# Reshaping a minibinder against a Paracoccaceae cupin

A phenylalanine on a target helix marks this site, lying among methionines, prolines and other aromatic rings, with acidic loops nearby. The target is a cupin from Paracoccaceae, possibly one domain of a larger protein, and the binder has 68 residues. All structures and effects on binding here are a model's predictions, presumably reasonable but never measured.

Target: MPKIVVTGHENGASVVAKSFDRPTGYFDTMPAFSAVLVWSTGETCSIPLTGDFDASARASVLPAAGEVNLMIVTYPPDRTPMPEGFDPAKFGAEMLSKLPGLAEKFEENGMHTTDTIDFGVILEGALVLKLDDEQTVALSAGDIVVQNGTRHGWSNPGDTPTTVAFTMVGARRA

Starting binder: MSFLEKVEWLPEENPLAFAITLWFASDELERYEEAVEEGDFEEAEEVLEEIEEKFDKALEKYMKDSGL

Backbone model:
Amino acid sequence: MPKIVVTGHENGASVVAKSFDRPTGYFDTMPAFSAVLVWSTGETCSIPLTGDFDASARASVLPAAGEVNLMIVTYPPDRTPMPEGFDPAKFGAEMLSKLPGLAEKFEENGMHTTDTIDFGVILEGALVLKLDDEQTVALSAGDIVVQNGTRHGWSNPGDTPTTVAFTMVGARRA
Amino acid sequence: MSFLEKVEWLPEENPLAFAITLWFASDELERYEEAVEEGDFEEAEEVLEEIEEKFDKALEKYMKDSGL
């Protein structure tokens, strides 16, 4: 089972502060899609670690300037059929509820732009990065994509789910 | 049968992107289904025109093929 290990300090000594199974954030309205905010440095981004991380307490899954957030996303294969009885309004409500801040950045075609620098590591599966002017980049497990606040979208041309770890750094757009 | 069940065979190969497209049209889709259920085919046609003006040609093709 994949796990998340968070280190910290206890009386100045290094310790394991928290260790837990990697969470999933599967959508009720689209069960093949998962997106979850796993960790955040907080806006001050300070050492030692203070407090507990609680994703549900955040107004946005996106990092503020200087904040670093870790998200894990699982993309269904492109050929995955739409769920039976799919309700677009409920899907939209779920997007806003589970991915506040990010959901508002989506365009109607699935392209999106955030004020972040993202380090995306493909953990498993295949993925296609879509950029402007029909530019595409094929990616596979072990590949890394660095996004500099660029408008983009994703597709999964493979037969299995694709999981990506996104480390997102809140950035200032000039 | 809902409108979305009628369009399940769209040649879209990205279900997440398609779900987002449908989300952006959800008010229009709800108005369309209500109009059809009530037999208000003039309103249904007006809603289809609104969708055509807002969204991808692929979506509008499936709505037209629904036989309204």

That phenylalanine is the target's Phe91. The binder's second helix lay across it, presenting Leu16, Ala19, Ile20 and Trp23 to the surrounding nonpolar surface. Each step edited the running best, initially the starting design, and was compared with it.

## Step 1: F24E and F55Y

F24E with F55Y ranked far worse, and no reliable complex emerged. The binder's Phe24, on helix 2, had rested against target Glu107 and Glu108, while its Phe55, on helix 3, touched Glu108. A glutamate at 24 probably traded useful packing for charge repulsion, although the edits were not separated.

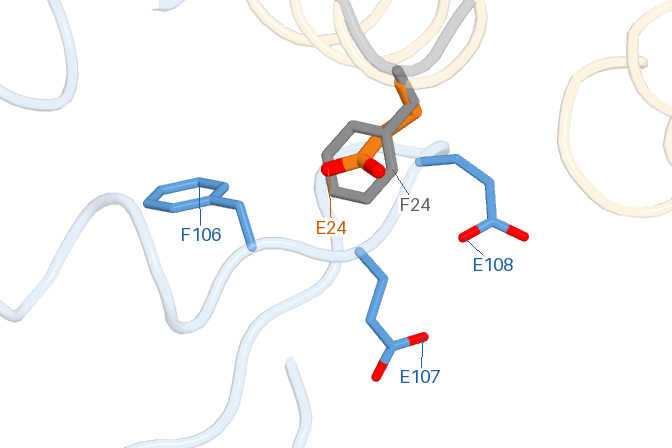
F24E near target Phe106, Glu107 and Glu108, with the old side chain gray, the new one orange and target residues blue. Dashes in these pictures mark polar contacts in a single prediction; the discussion ignores those that don't recur across predictions.

## Step 2: A19P and F24Y

Pairing A19P with F24Y brought a large predicted loss and left the binding mode uncertain. The binder's Ala19 had nestled against target Met30, Phe86 and Phe91. Proline lacks the amide hydrogen that a helix needs, so it plausibly distorted helix 2. Tyr24 added a hydroxyl whose effect could not be judged here.

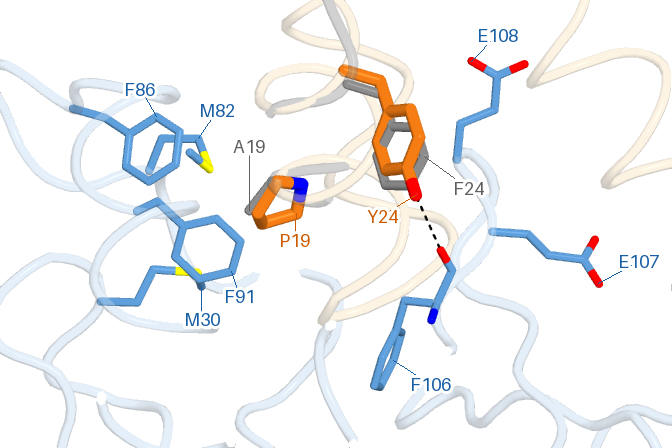
A19P and F24Y with target Met30, Phe86, Phe91, Glu107 and Glu108.

## Step 3: N14H and T21L

Predicted affinity fell sharply with N14H and T21L, and the model could not place the binder convincingly. In the loop before helix 2, binder Asn14 had hydrogen-bonded to the backbone of target Trp154. Binder Thr21 had engaged the backbone of target Glu108 through both main chain and side chain. Leucine has no hydroxyl to offer, which may explain part of the loss.

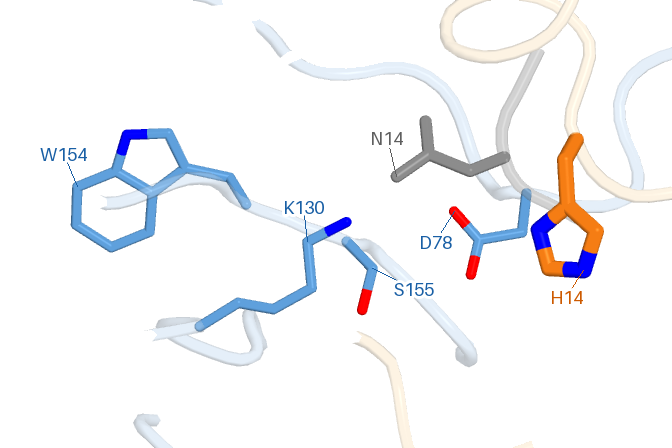
N14H beside target Asp78, Trp154 and Ser155.

## Step 4: I20P and L22F

The variant carrying I20P and L22F ranked far worse, with no dependable pose. Binder Ile20 had occupied the space among target Phe91, Phe106, Glu108 and Gly110, and binder Leu22 had covered target Phe86 and Pro88. A mid-helix proline is the likelier culprit, though the larger ring at 22 may also have crowded the interface.

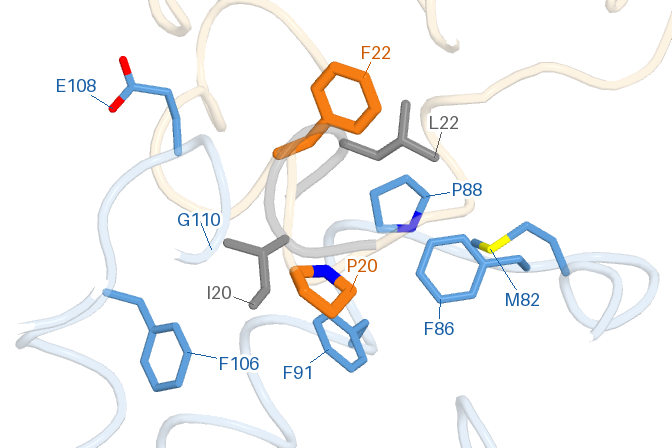
I20P and L22F laid onto the earlier design's pose, with target Phe86, Pro88, Phe91 and Phe106.

## Step 5: N14F and F55Y

N14F and F55Y left predicted affinity essentially unchanged. Binder Phe14 gave up the bond to target Trp154, but packed on Met82, Pro83 and Phe86 and made backbone hydrogen bonds with Asp78 and Thr80. Binder Tyr55 still touched target Glu108. Elsewhere, binder Asp65 gained a salt bridge to target Lys130, and binder Phe18 left target Met82.

Gains and losses apparently cancelled, and the starting design stayed. The tolerance of Tyr55 here points toward F24E as the trouble in step 1.

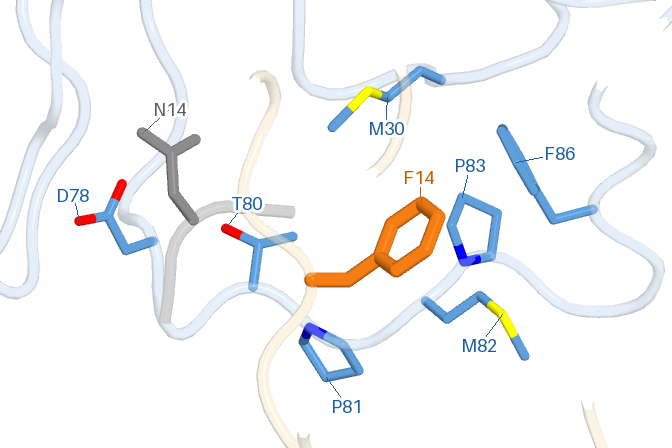
N14F with target Asp78, Thr80, Met82, Pro83 and Phe86, the old binder laid onto the new pose.

## Step 6: L16R and S26F

A large predicted loss followed L16R and S26F, and the binder found no settled position. Its Leu16 had lain against target Met30, Phe33 and Tyr75, a poor environment for a charge. Its Ser26 had sat close to target Pro88 and Ala89, perhaps too close to admit a ring. Either mismatch could have sufficed.

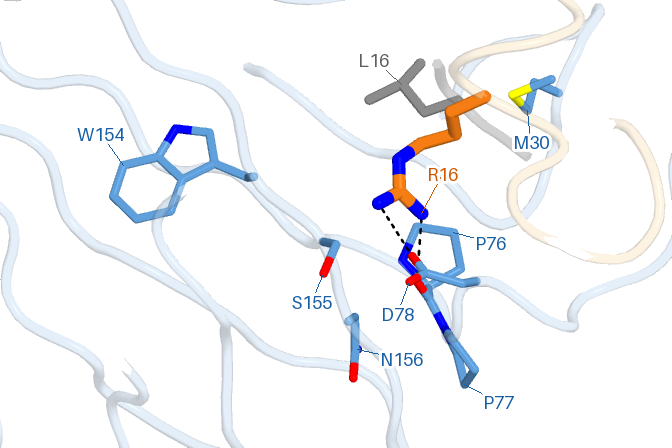
L16R among target Met30, Pro76, Asp78 and Trp154.

## Step 7: A17H and W23S

With A17H and W23S, the design ranked far worse and its docking became unreliable. Binder Ala17 had only grazed target Glu108 and Asn109, whereas binder Trp23 had spread over target Gly92, Met95, Leu96 and Ala103. Glycine and alanine leave room for a broad ring, and serine presumably left that space empty.

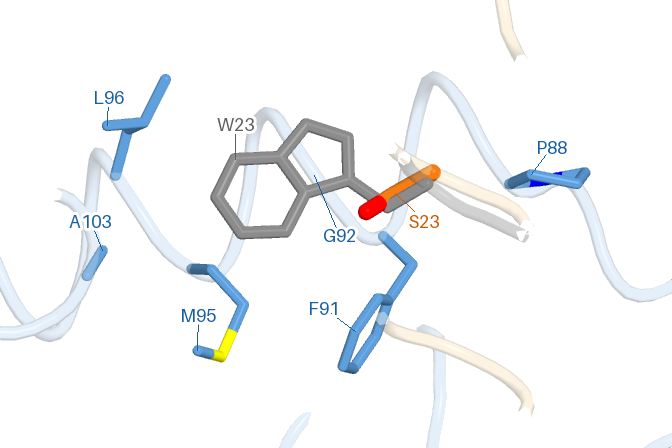
W23S facing target Gly92, Met95, Leu96 and Ala103.

## Step 8: L16V and I20Q

L16V and I20Q sharply decreased predicted affinity, yielding no trustworthy complex. Both sit on the nonpolar face of the binder's helix 2. Valine shortened the reach toward target Met30 and Phe33, and glutamine put a polar amide beside target Phe91 and Phe106. Both probably weakened the packing.

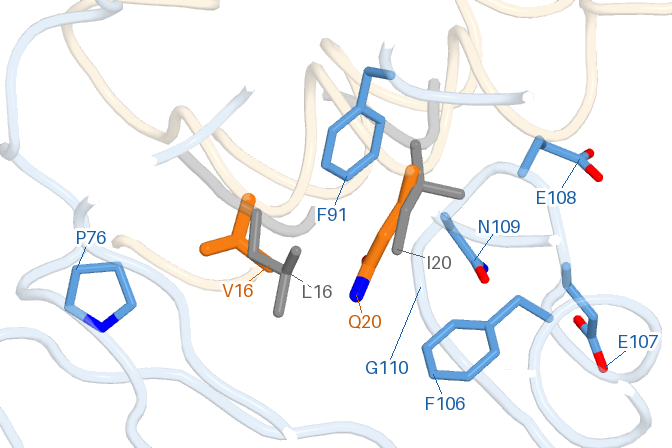
L16V and I20Q with target Pro76, Phe91, Phe106 and Gly110.

## Step 9: N14W and F24Y

Together, N14W and F24Y ranked far worse. Binder Trp14 exchanged the bond to target Trp154 for packing on Met82 and a backbone hydrogen bond with Thr80. Binder Tyr24 bonded to the backbone of target Phe106 and kept Glu108, but left Glu107. The binder's Glu13 reached target Arg79, while its Leu16 and Phe18 lost target Tyr75 and Met82, respectively.

These shifts hardly explain so large a loss. Both variants containing Tyr24 fared badly, but neither isolated it.

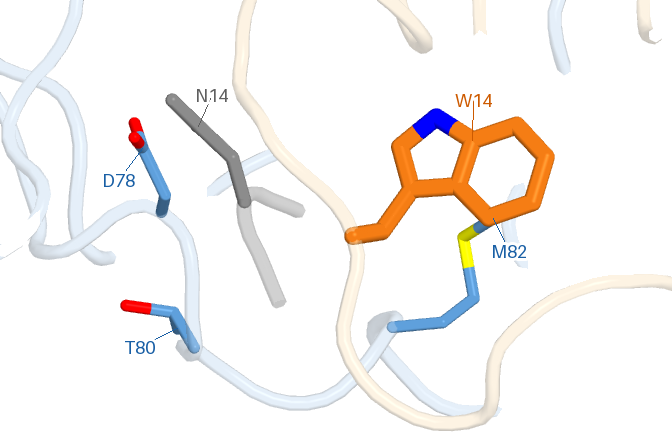
N14W with target Asp78, Thr80 and Met82, the old binder laid onto the new pose.

## Step 10: A19L and W23F

A19L plus W23F produced a large predicted loss, without a credible pose. Leucine may have overfilled the snug position of binder Ala19 against target Phe86 and Phe91. Phenylalanine at 23 offered less surface than tryptophan to target Met95 and Leu96. Staying hydrophobic was not enough, suggesting that shape mattered.

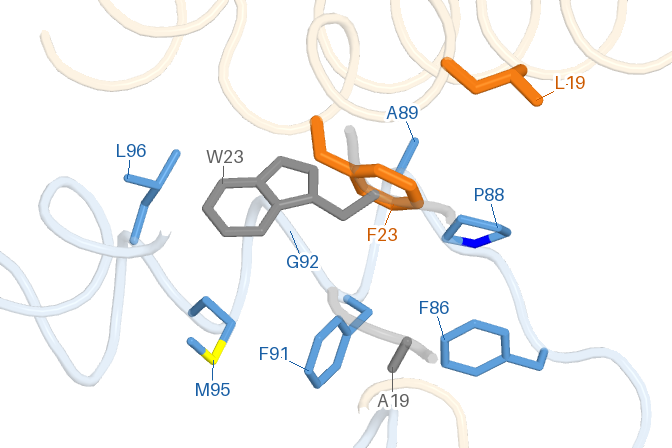
A19L and W23F against target Phe86, Phe91, Gly92, Met95 and Leu96.

## Step 11: P15V and D65E

P15V and D65E gave a plain predicted gain. At the start of helix 2, binder Pro15 had packed only on target Asp78. Val15 also reached Met30, Pro76, Thr80 and Met82, and formed a backbone hydrogen bond with Asp78, perhaps through the amide hydrogen that proline lacks. Binder Asn14 also settled against Asp78, while binder Leu16 lost target Tyr75 and binder Ala19 lost target Met30.

Binder position 65 made no steady contact before or after, so valine is the likelier contributor. Both edits entered the running best.

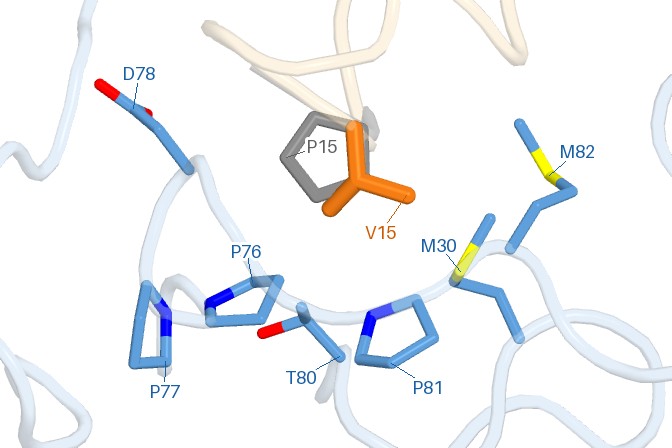
P15V among target Met30, Pro76, Asp78, Thr80 and Met82.

## Step 12: I20F and K61R

Adding I20F and K61R decreased predicted affinity. Binder Phe20 kept target Phe91, Phe106 and Gly110, and exchanged Glu108 for Met95. On helix 3, binder Arg61 formed a salt bridge with target Glu108, where lysine had made no steady contact. The binder's Trp23 gained target Phe91 but lost Ala103, and its Phe24 gained target Phe106. These mostly favorable-looking contacts do not explain the loss, and neither edit was kept.

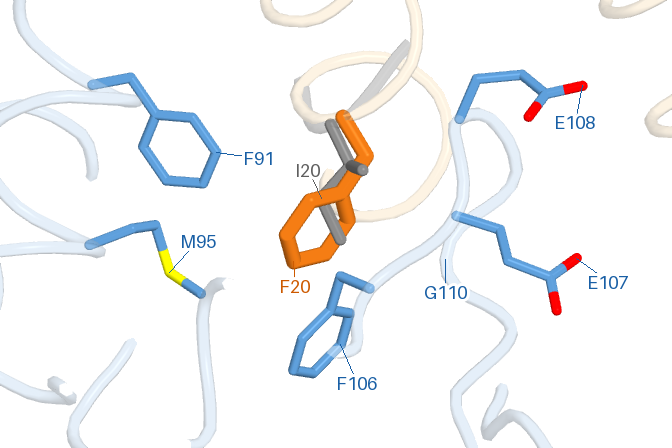
I20F surrounded by target Phe91, Met95, Phe106 and Gly110.

## Step 13: S26G and L29S

S26G combined with L29S ranked far worse, leaving the pose in doubt. Binder Ser26 and Leu29 had both touched target Pro88, and Ser26 also met Ala89. Trimming them probably uncovered this patch, and glycine's flexibility may have loosened helix 2.

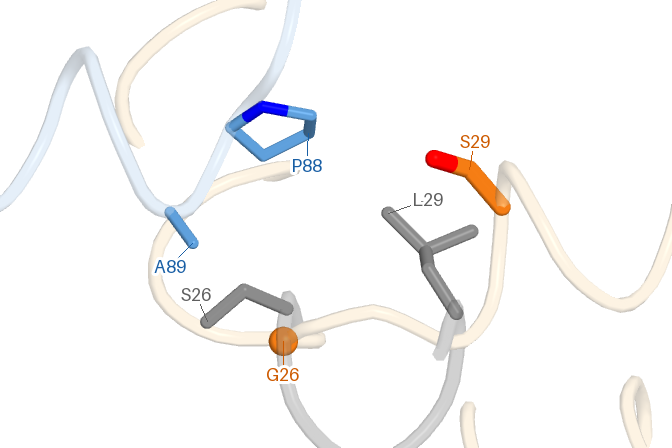
S26G and L29S opposite target Pro88 and Ala89.

## Step 14: E13Q and L22M

The result of E13Q and L22M was a plain predicted loss. Binder Glu13 had brushed target Asp78 and Arg79, whereas Gln13 brushed only Asp78. Binder Met22 retained leucine's partners, target Phe86 and Pro88. With so little change in contacts, weaker attraction to Arg79 and methionine's flexibility are only tentative explanations.

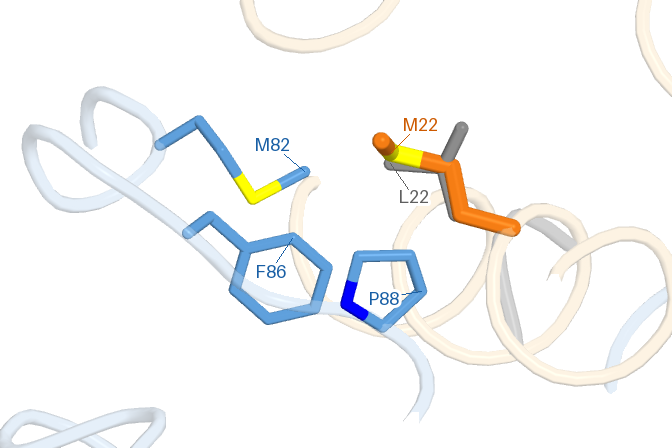
L22M beside target Met82, Phe86 and Pro88.

## Step 15: P11K and I20F

Predicted affinity increased greatly with P11K and I20F, and both joined the running best. On helix 1, binder Pro11 had only skimmed target Asp78, whereas Lys11 packed on Met82. Binder Phe20 again sat among target Phe91, Met95, Phe106 and Gly110, an aromatic and nonpolar setting suited to a ring.

The binder's Asn14 switched its hydrogen bond from target Trp154 to Asp78. Its Trp23 exchanged target Leu96 for Phe91, and its Phe24 gained target Phe106. Since I20F also appeared in step 12, the ring cannot take sole credit. Lys11 may have helped, Arg61 may have hurt, or both.

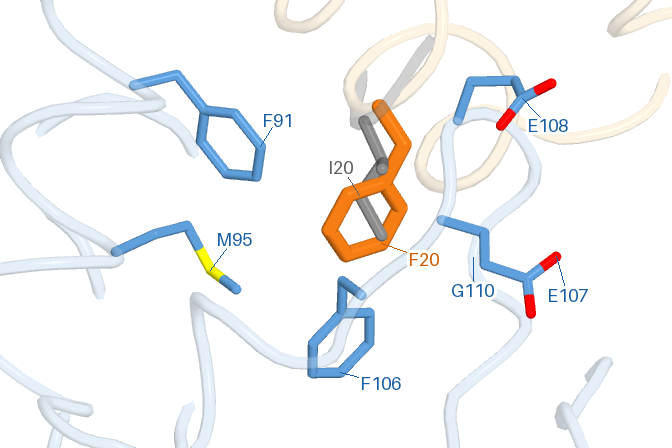
I20F with target Phe91, Met95, Phe106, Glu108 and Gly110.

## Step 16: E13N and N14S

E13N with N14S ranked worse and was not kept. Binder Glu13 had by now formed a salt bridge with target Arg79, which Asn13 only grazed. Binder Ser14 replaced asparagine's side-chain bond and packing at target Asp78 with a backbone hydrogen bond. The binder's Leu16 lost target Met30 and its Lys61 lost the salt bridge to Glu107 and packing on Glu108, although its Lys64 reached target Glu134. The shorter side chains probably held the target's loop less well.

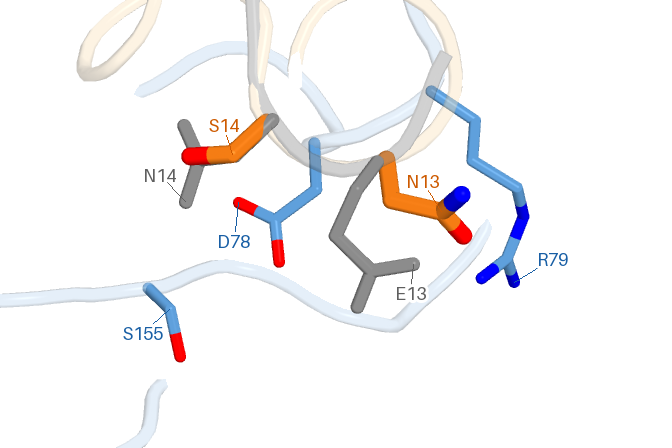
E13N and N14S near target Asp78, Arg79 and Ser155.

## The final design

The best design overall came from step 15 and carried P11K, P15V, I20F and D65E. It ranked far better than the start, with a confidently predicted interface.

Final binder: MSFLEKVEWLKEENVLAFAFTLWFASDELERYEEAVEEGDFEEAEEVLEEIEEKFDKALEKYMKESGL

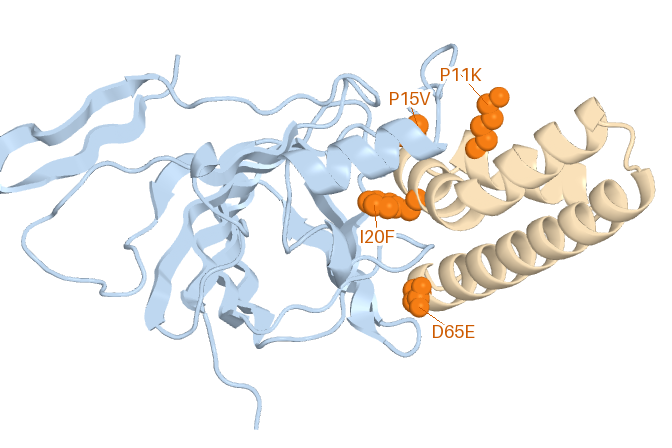
The final complex, with the target pale blue, the binder pale orange and side chains that differ from the start as orange spheres.

## What this target wants

Edits came in pairs, so preferences at single positions remain inferences. The predictions favor an intact helix 2 with closely fitted nonpolar side chains: Val15 and Leu16 by target Met30, small Ala19 against Phe86 and Phe91, Leu22 on Pro88, and broad Trp23 over Gly92 and Met95. Phe20, in the company of Lys11 and Lys61, suited the space between target Phe91 and Phe106, with binder Phe24 alongside. Compact Ser26 fitted against target Pro88.

At the rim, they favor polar partners: binder Glu13 for target Arg79, Asn14 for Asp78, and Thr21 for the Glu108 backbone. In the final model, binder Lys57 and Lys61 also met the target's Glu107–Glu108 loop, and binder Glu65 paired with target Arg151.

The predictions argue against prolines within helix 2, charged or polar replacements at 16, 20 and 24, extra bulk at 19 or 26, and trimming at 16, 23, 26 or 29.